Designing a helical minibinder against a deoxyribosyltransferase

The chemical problem at this site is to cover exposed aromatic and aliphatic side chains while accommodating the lysines and carboxylates scattered among them. The target is a deoxyribosyltransferase, and the surface in question is built mainly from helices and a polar loop. The binder is a 63-residue protein that presents two helices to it.

Target sequence: MINKMTNRINVYLSGAIKNTDYKFQDWREYCSDSILAGFYPHLNIIDPNKFFNYTDKQPKTDKQCMDLFMYLLKKSDVLLVNLDQSNSSVGTGMEVEYAICNNIPIIAFGNKPETWYKWVEISAAVILEDAEEALEYIDNSYGVI

Starting binder sequence: MSDEELEELIEELIAEHERAYYIVRAARRAGDEEKAEFWYRQMEDAYDRLIEKLAERRERRAQ

All the structures and changes in binding described here come from computation, and none has been measured. Each design is made from the best one so far, the incumbent, and compared with it. Replacements are always in the binder.

The first design changes tyrosine 21 to glutamate in helix 1, where the ring lies against the target's Lys50. The result is a large predicted loss. The glutamate only grazes that lysine, and the binder's neighboring Tyr22 loses its hydrogen bond and packing with it too. A carboxylate might seem a natural partner for lysine, but the broad surface of a ring probably serves better here.

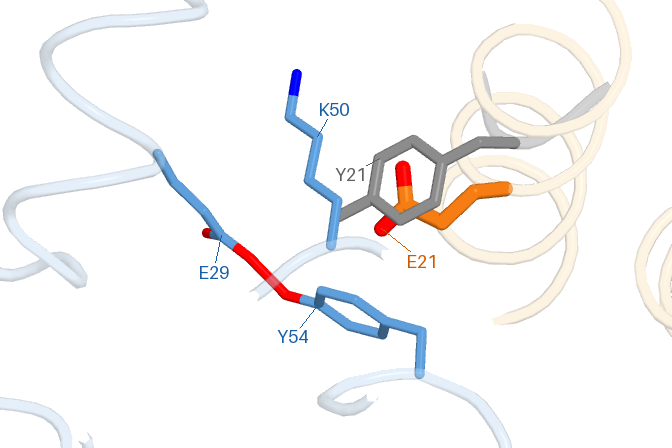
Tyrosine 21 to glutamate near the target's Glu29, Lys50 and Tyr54, with the old side chain gray, the new one orange and target residues blue. These views use one predicted model apiece and draw its polar contacts as dashes; a bond that most other predictions lack is treated as absent in the text.

In helix 2, the next design takes arginine 57 to lysine. The arginine rests on the target's Tyr71, close to the like charge of Lys74. Predicted affinity is essentially unchanged, and the starting design remains the incumbent. Lysine keeps the contact with Tyr71 and is no longer close to Lys74, so the guanidinium group appears dispensable.

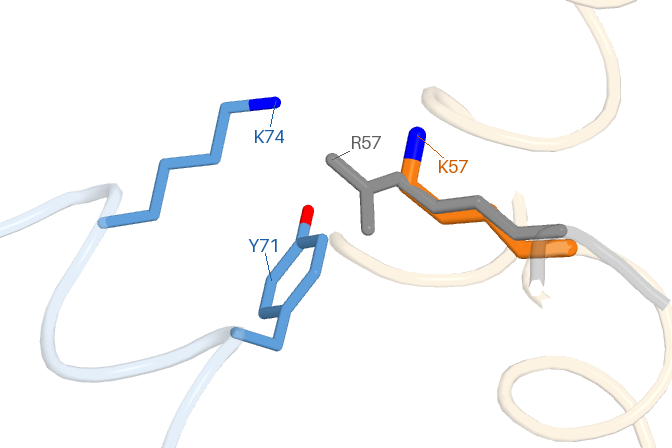
Arginine 57 to lysine, with the target's Tyr71 and Lys74.

Two replacements in helix 2 come together, tyrosine 47 to glutamine and arginine 58 to methionine. The tyrosine lies on the target's Phe51, while the arginine forms a salt bridge with Asp67 and runs alongside Lys63. The pair is predicted to impair binding severely. The binder can no longer be placed reliably, so new contacts cannot be read. Losing either the aromatic contact or the salt bridge could be responsible.

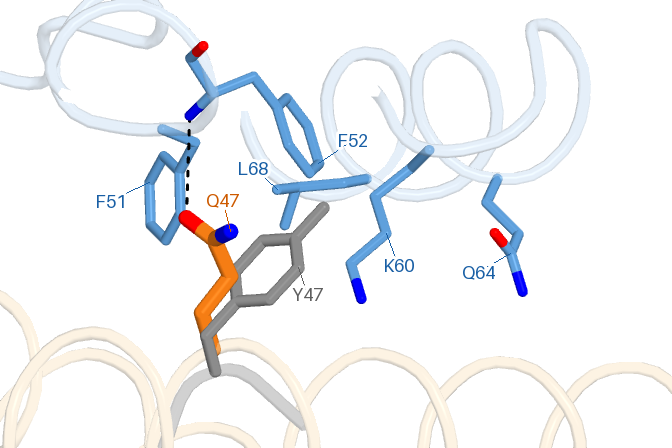
Tyrosine 47 to glutamine, with target residues including Phe51, Gln64 and Leu68.

Back in helix 1, a design combines histidine 17 to aspartate with glutamate 18 to tryptophan. The histidine contacts the target's Phe51, and the glutamate pairs with its Lys50. This is computed to be unfavorable. Asp17 takes over the salt bridge, and Trp18 spreads across the target's Ile2, Ile46, Asp47, Lys50 and Phe51. The binder shifts, however, losing the hydrogen bonds from its Glu11 to the target's Tyr71 and from its Tyr22 to Lys50. The added surface apparently does not repay the disturbance, though the two replacements cannot be judged separately.

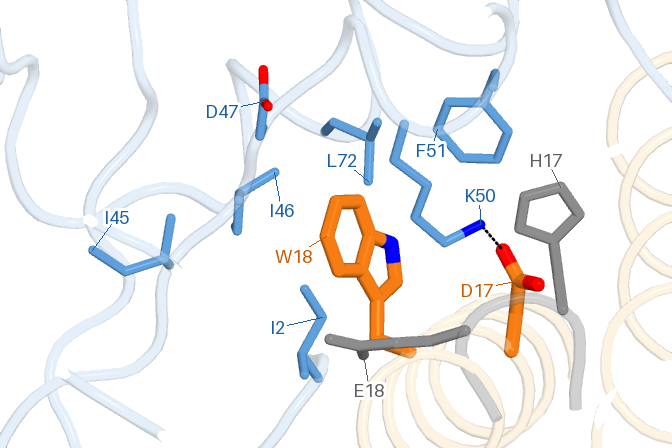
Glutamate 18 to tryptophan and histidine 17 to aspartate, with target residues including Ile2, Ile46, Asp47, Lys50 and Phe51.

Farther along helix 1, arginine 25 to glutamine alters a residue that forms salt bridges with the target's Glu29 and Asp33. Predicted affinity is much lower. Glutamine hardly reaches Glu29 and makes neither bridge, suggesting that this acidic patch needs a long, positively charged partner.

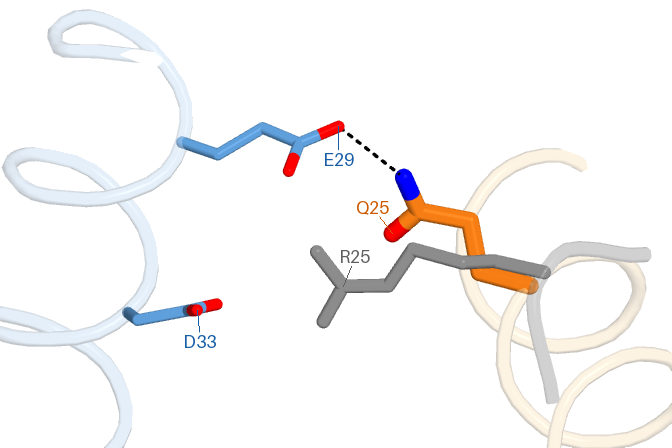
Arginine 25 to glutamine, facing the target's Glu29 and Asp33.

Another design changes tyrosine 21 to serine, putting a small polar group in place of the ring that meets the target's Lys50. A large predicted loss follows, and the model finds no dependable binding arrangement. Serine retains a hydroxyl but has little reach or surface, so, taken with the glutamate result, it points to the ring as the useful part.

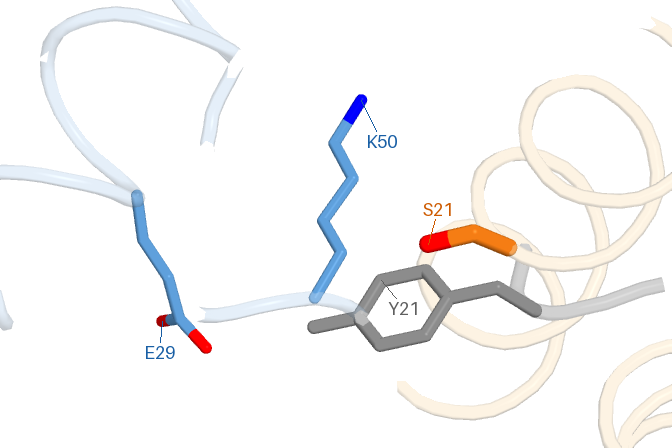
Tyrosine 21 to serine, with the target's Glu29 and Lys50.

With arginine 25 to alanine, the side chain that pairs with the target's Glu29 and Asp33 is cut back to a methyl group. This is predicted to impair binding. Alanine makes no consistent contact with the target, and new contacts elsewhere, such as the binder's Tyr40 bonding to the backbone of the target's Thr55, do not make up for it. The missing salt bridges are again the likely cause, although the contacts do not clearly explain why alanine costs less than glutamine.

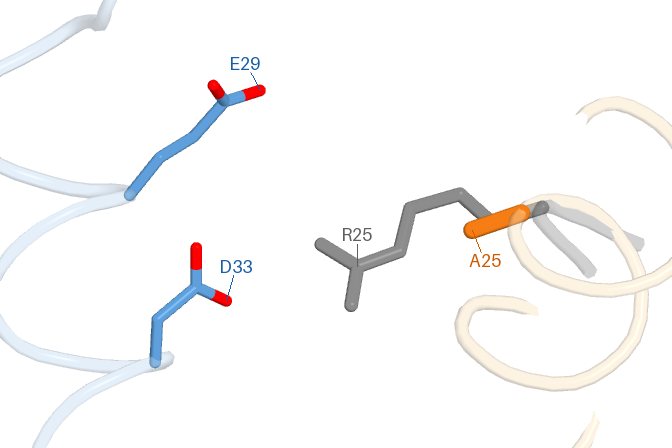
Arginine 25 to alanine, facing the target's Glu29 and Asp33.

Near the start of helix 1, glutamate 11 to aspartate shortens an acidic side chain by one methylene. The glutamate lies against the target's Tyr71, hydrogen bonds to it and pairs with Lys75. Here there is a predicted gain, and the Asp11 design becomes the incumbent. Aspartate gives up the packing but keeps the hydrogen bond and salt bridge. The binder's Glu7 now settles on Tyr71, makes a hydrogen bond to it involving the backbone and pairs with the target's Lys74, while the binder's Arg61 is no longer near that lysine. The shorter side chain may let this end of the helix seat more snugly.

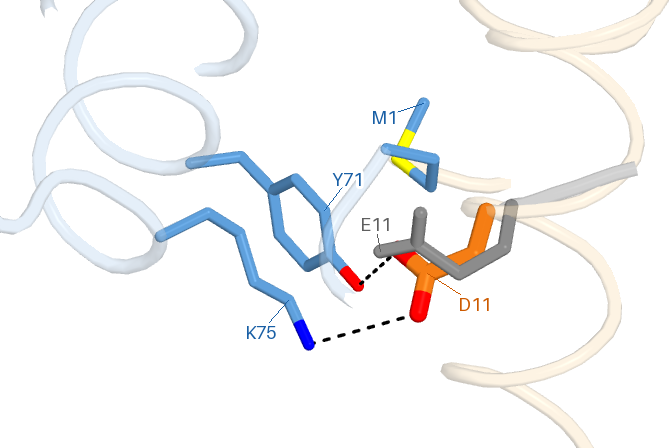
Glutamate 11 to aspartate, with the target's Met1, Tyr71 and Lys75.

On that background, glutamate 7 to glutamine is combined with isoleucine 51 to threonine. Glu7 has the contacts just described with the target's Tyr71 and Lys74, and Ile51, in helix 2, leans on the target's Gln64. The combination is computed to be strongly unfavorable. Both new side chains merely brush their partners, and the salt bridge to Lys74 is gone. The binder's Tyr47 and Asp48 also lose contact with the target's Lys57. Both helices seem to loosen, and the cost cannot be assigned to one replacement.

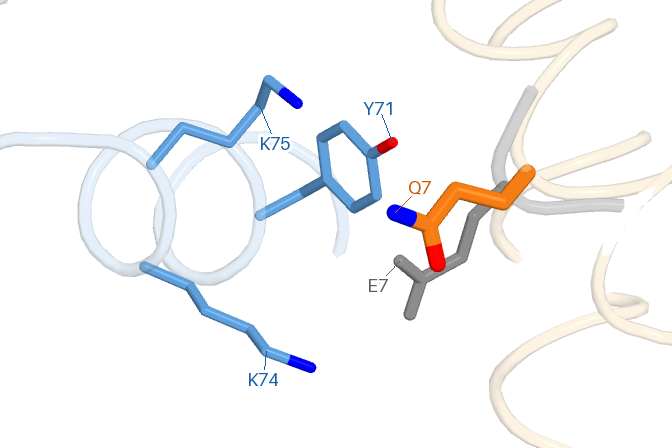
Glutamate 7 to glutamine, with the target's Tyr71, Lys74 and Lys75.

Methionine 43 to glutamine tests a helix 2 position that touches Tyr54 in the target's loop. No appreciable change in binding is predicted, and the incumbent keeps its methionine. Glutamine lies against the same ring, so similar length and flexibility may matter more here than hydrophobicity.

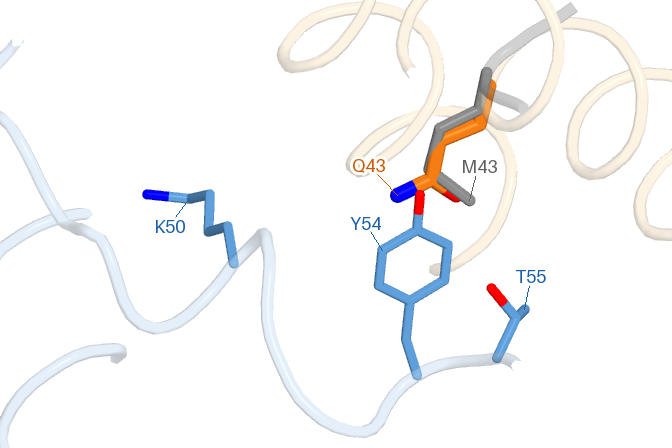
Methionine 43 to glutamine, with the target's Lys50, Tyr54 and Thr55.

The next design pairs tyrosine 21 to threonine with isoleucine 51 to threonine. In the incumbent, Tyr21 hydrogen bonds to the target's Glu29 as well as resting on Lys50, and Ile51 contacts Gln64. Predicted affinity falls sharply, and the binder's position becomes uncertain. Removing the ring could be enough, given the earlier results at position 21, but a contribution from Thr51 cannot be excluded.

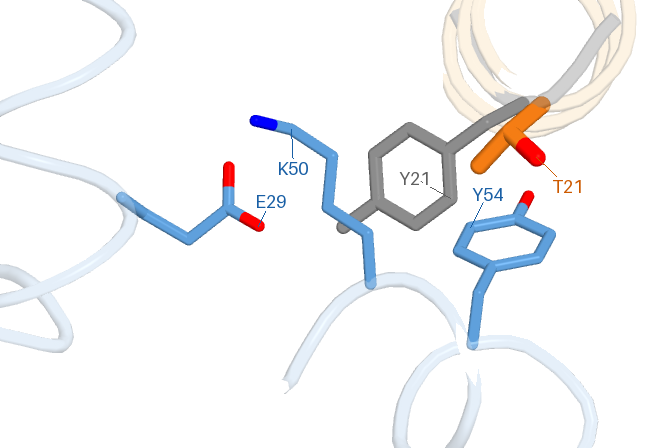
Tyrosine 21 to threonine, laid onto the earlier design's pose, with the target's Glu29, Lys50 and Tyr54.

Glutamate 18 to isoleucine puts a branched hydrocarbon where a carboxylate pairs with the target's Lys50. The predicted loss is large, with no trustworthy model of the complex to inspect. A reasonable inference is that the lysine needs a countercharge, which isoleucine cannot supply.

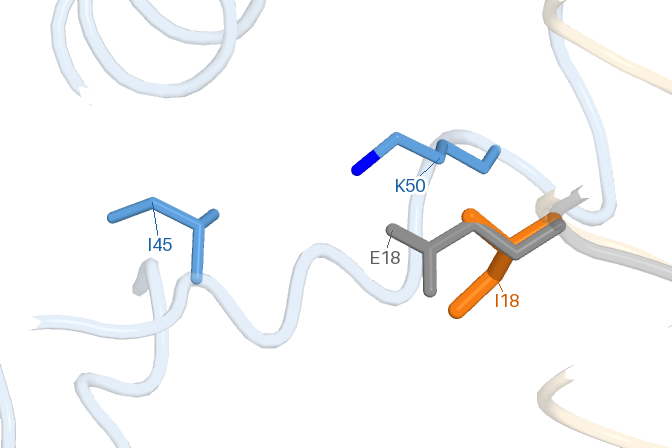
Glutamate 18 to isoleucine, laid onto the earlier design's pose, with the target's Ile45 and Lys50.

At the same position, glutamate 18 to tyrosine offers the target's Lys50 a ring and a hydroxyl in place of the salt bridge. This too is predicted to impair binding greatly, and the placement is again unresolved. Hydrogen bonding capacity does not seem to substitute for charge. The earlier tryptophan design may have suffered less because Asp17 supplied another carboxylate.

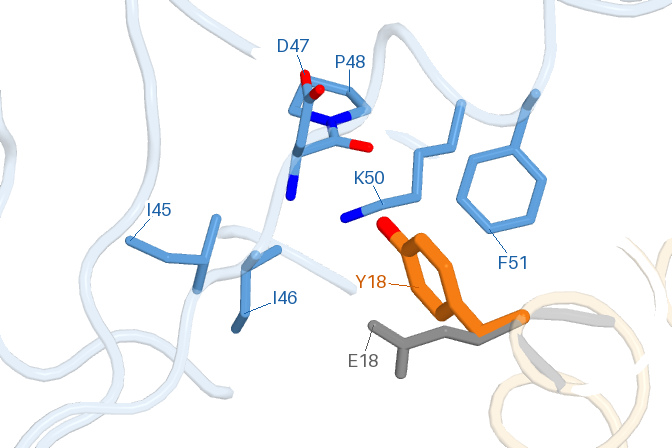
Glutamate 18 to tyrosine, laid onto the earlier design's pose, with target residues including Ile46, Asp47, Lys50 and Phe51.

Near the end of helix 2, arginine 58 to lysine changes the residue that pairs with the target's Asp67 and lies beside Lys63. Predicted affinity stays about level, and the incumbent stands. Lysine preserves the salt bridge and remains near the like charge of Lys63, though it no longer packs against it. Either cation appears able to serve Asp67.

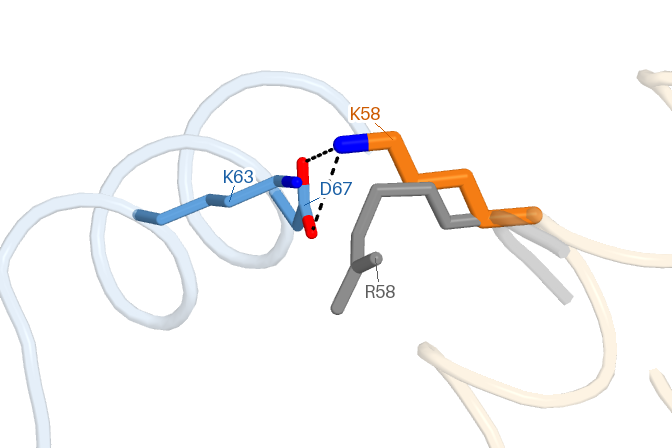
Arginine 58 to lysine, with the target's Lys63 and Asp67.

Two helix 2 rings are then replaced together, tyrosine 40 to lysine and tyrosine 47 to phenylalanine. Tyr40 rests on the target's Thr55. In the incumbent, Tyr47 contacts the target's Phe51, Lys57 and Gln58 and hydrogen bonds to the Gln58 backbone. The pair is predicted to improve binding, and both replacements join Asp11 in the new incumbent. Lys40 keeps the Thr55 contact and adds a salt bridge to the target's Asp56. Phe47 gives up the hydrogen bond but retains the packing and extends it to Pro59. In helix 1, Ile14 gains contact with the target's Leu72, and His17 and Glu18 close against its Lys50, although Tyr22 loses its hydrogen bond there. The gain could come from the new charge pair, a better fitting ring, or both.

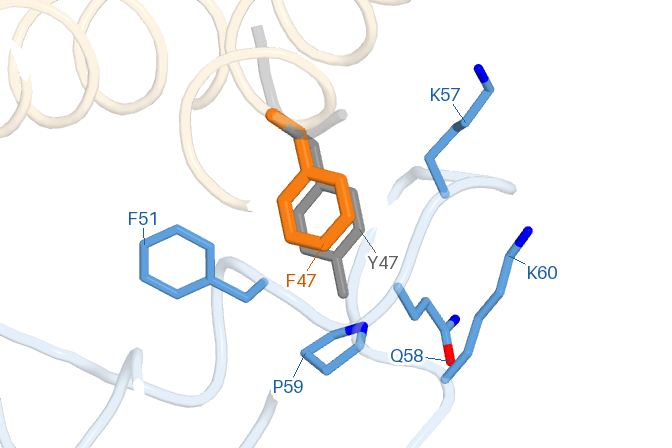
Tyrosine 47 to phenylalanine, with the target's Phe51, Lys57, Gln58, Pro59 and Lys60.

Arginine 57 to glutamine removes the charge from the side chain that lies on the target's Tyr71 near Lys74. The change is computed to be roughly neutral and is not carried forward. Glutamine maintains the Tyr71 contact without placing a like charge near Lys74. As with lysine at this position, relieving that apparent repulsion seems to be worth little.

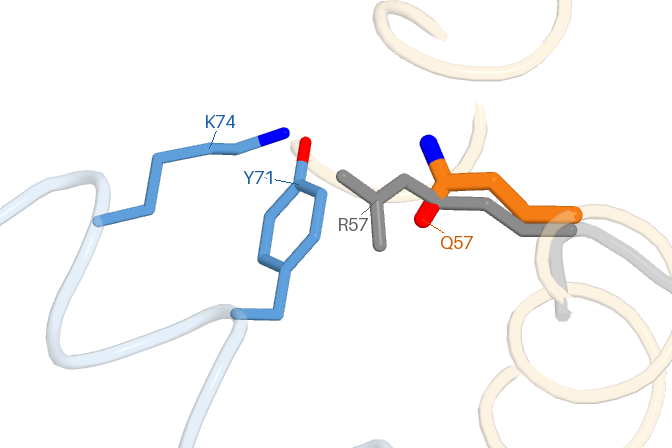
Arginine 57 to glutamine, with the target's Tyr71 and Lys74.

In helix 1, isoleucine 10 to leucine accompanies tyrosine 21 to alanine. Ile10 touches the target's Tyr71, and Tyr21 now lies against both Lys50 and Tyr54. Predicted affinity is lower. Leucine still meets Tyr71, whereas alanine scarcely touches Tyr54 and leaves Lys50. The binder's Ile14, His17 and Tyr22 also lose contacts with the target's Leu72, Lys50 and Ser32, respectively, despite some gains elsewhere. The missing ring is the likelier cause, but this design does not isolate it.

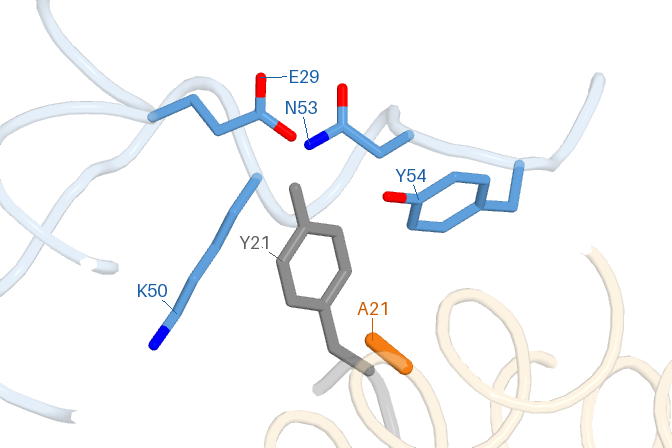
Tyrosine 21 to alanine, with the target's Glu29, Lys50, Asn53 and Tyr54.

The best design overall therefore carries glutamate 11 to aspartate, tyrosine 40 to lysine and tyrosine 47 to phenylalanine. Its interface is modelled with confidence, and it represents a large predicted gain over the start.

Final binder sequence: MSDEELEELIDELIAEHERAYYIVRAARRAGDEEKAEFWKRQMEDAFDRLIEKLAERRERRAQ

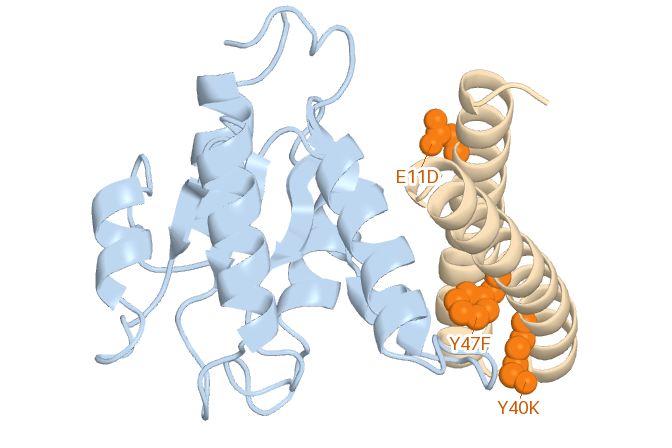
The whole final complex, with the target pale blue, the binder pale orange and the side chains that differ from the start shown as orange spheres.

For this target, the predictions favor a binder that covers the exposed rings and meets the surrounding charges with opposite ones. On helix 1, the clearest preferences are tyrosine at 21 against the target's Lys50 and Tyr54, glutamate at 18 for Lys50, and arginine at 25 for the acidic patch around Asp33. The short aspartate is favored at 11, where it engages the target's Tyr71 and Lys75, with the binder's Glu7 nearby pairing with Lys74. The binder's Ile10, Ile14 and Leu54 supply hydrophobic cover for Tyr71, although they were not tested individually.

On helix 2, the predictions favor lysine at 40 beside the target's Asp56 together with phenylalanine at 47 against its Phe51 and Pro59. Position 58 accepts arginine or lysine opposite the target's Asp67, while 43 tolerates glutamine and 57 tolerates lysine or glutamine. The changes to avoid, on these predictions, are small or acidic residues at 21, hydrophobic or aromatic residues at 18, and loss of the positive charge at 25. Threonine at 51 and glutamine at 7 or 47 also warrant caution, though each appeared only alongside another replacement.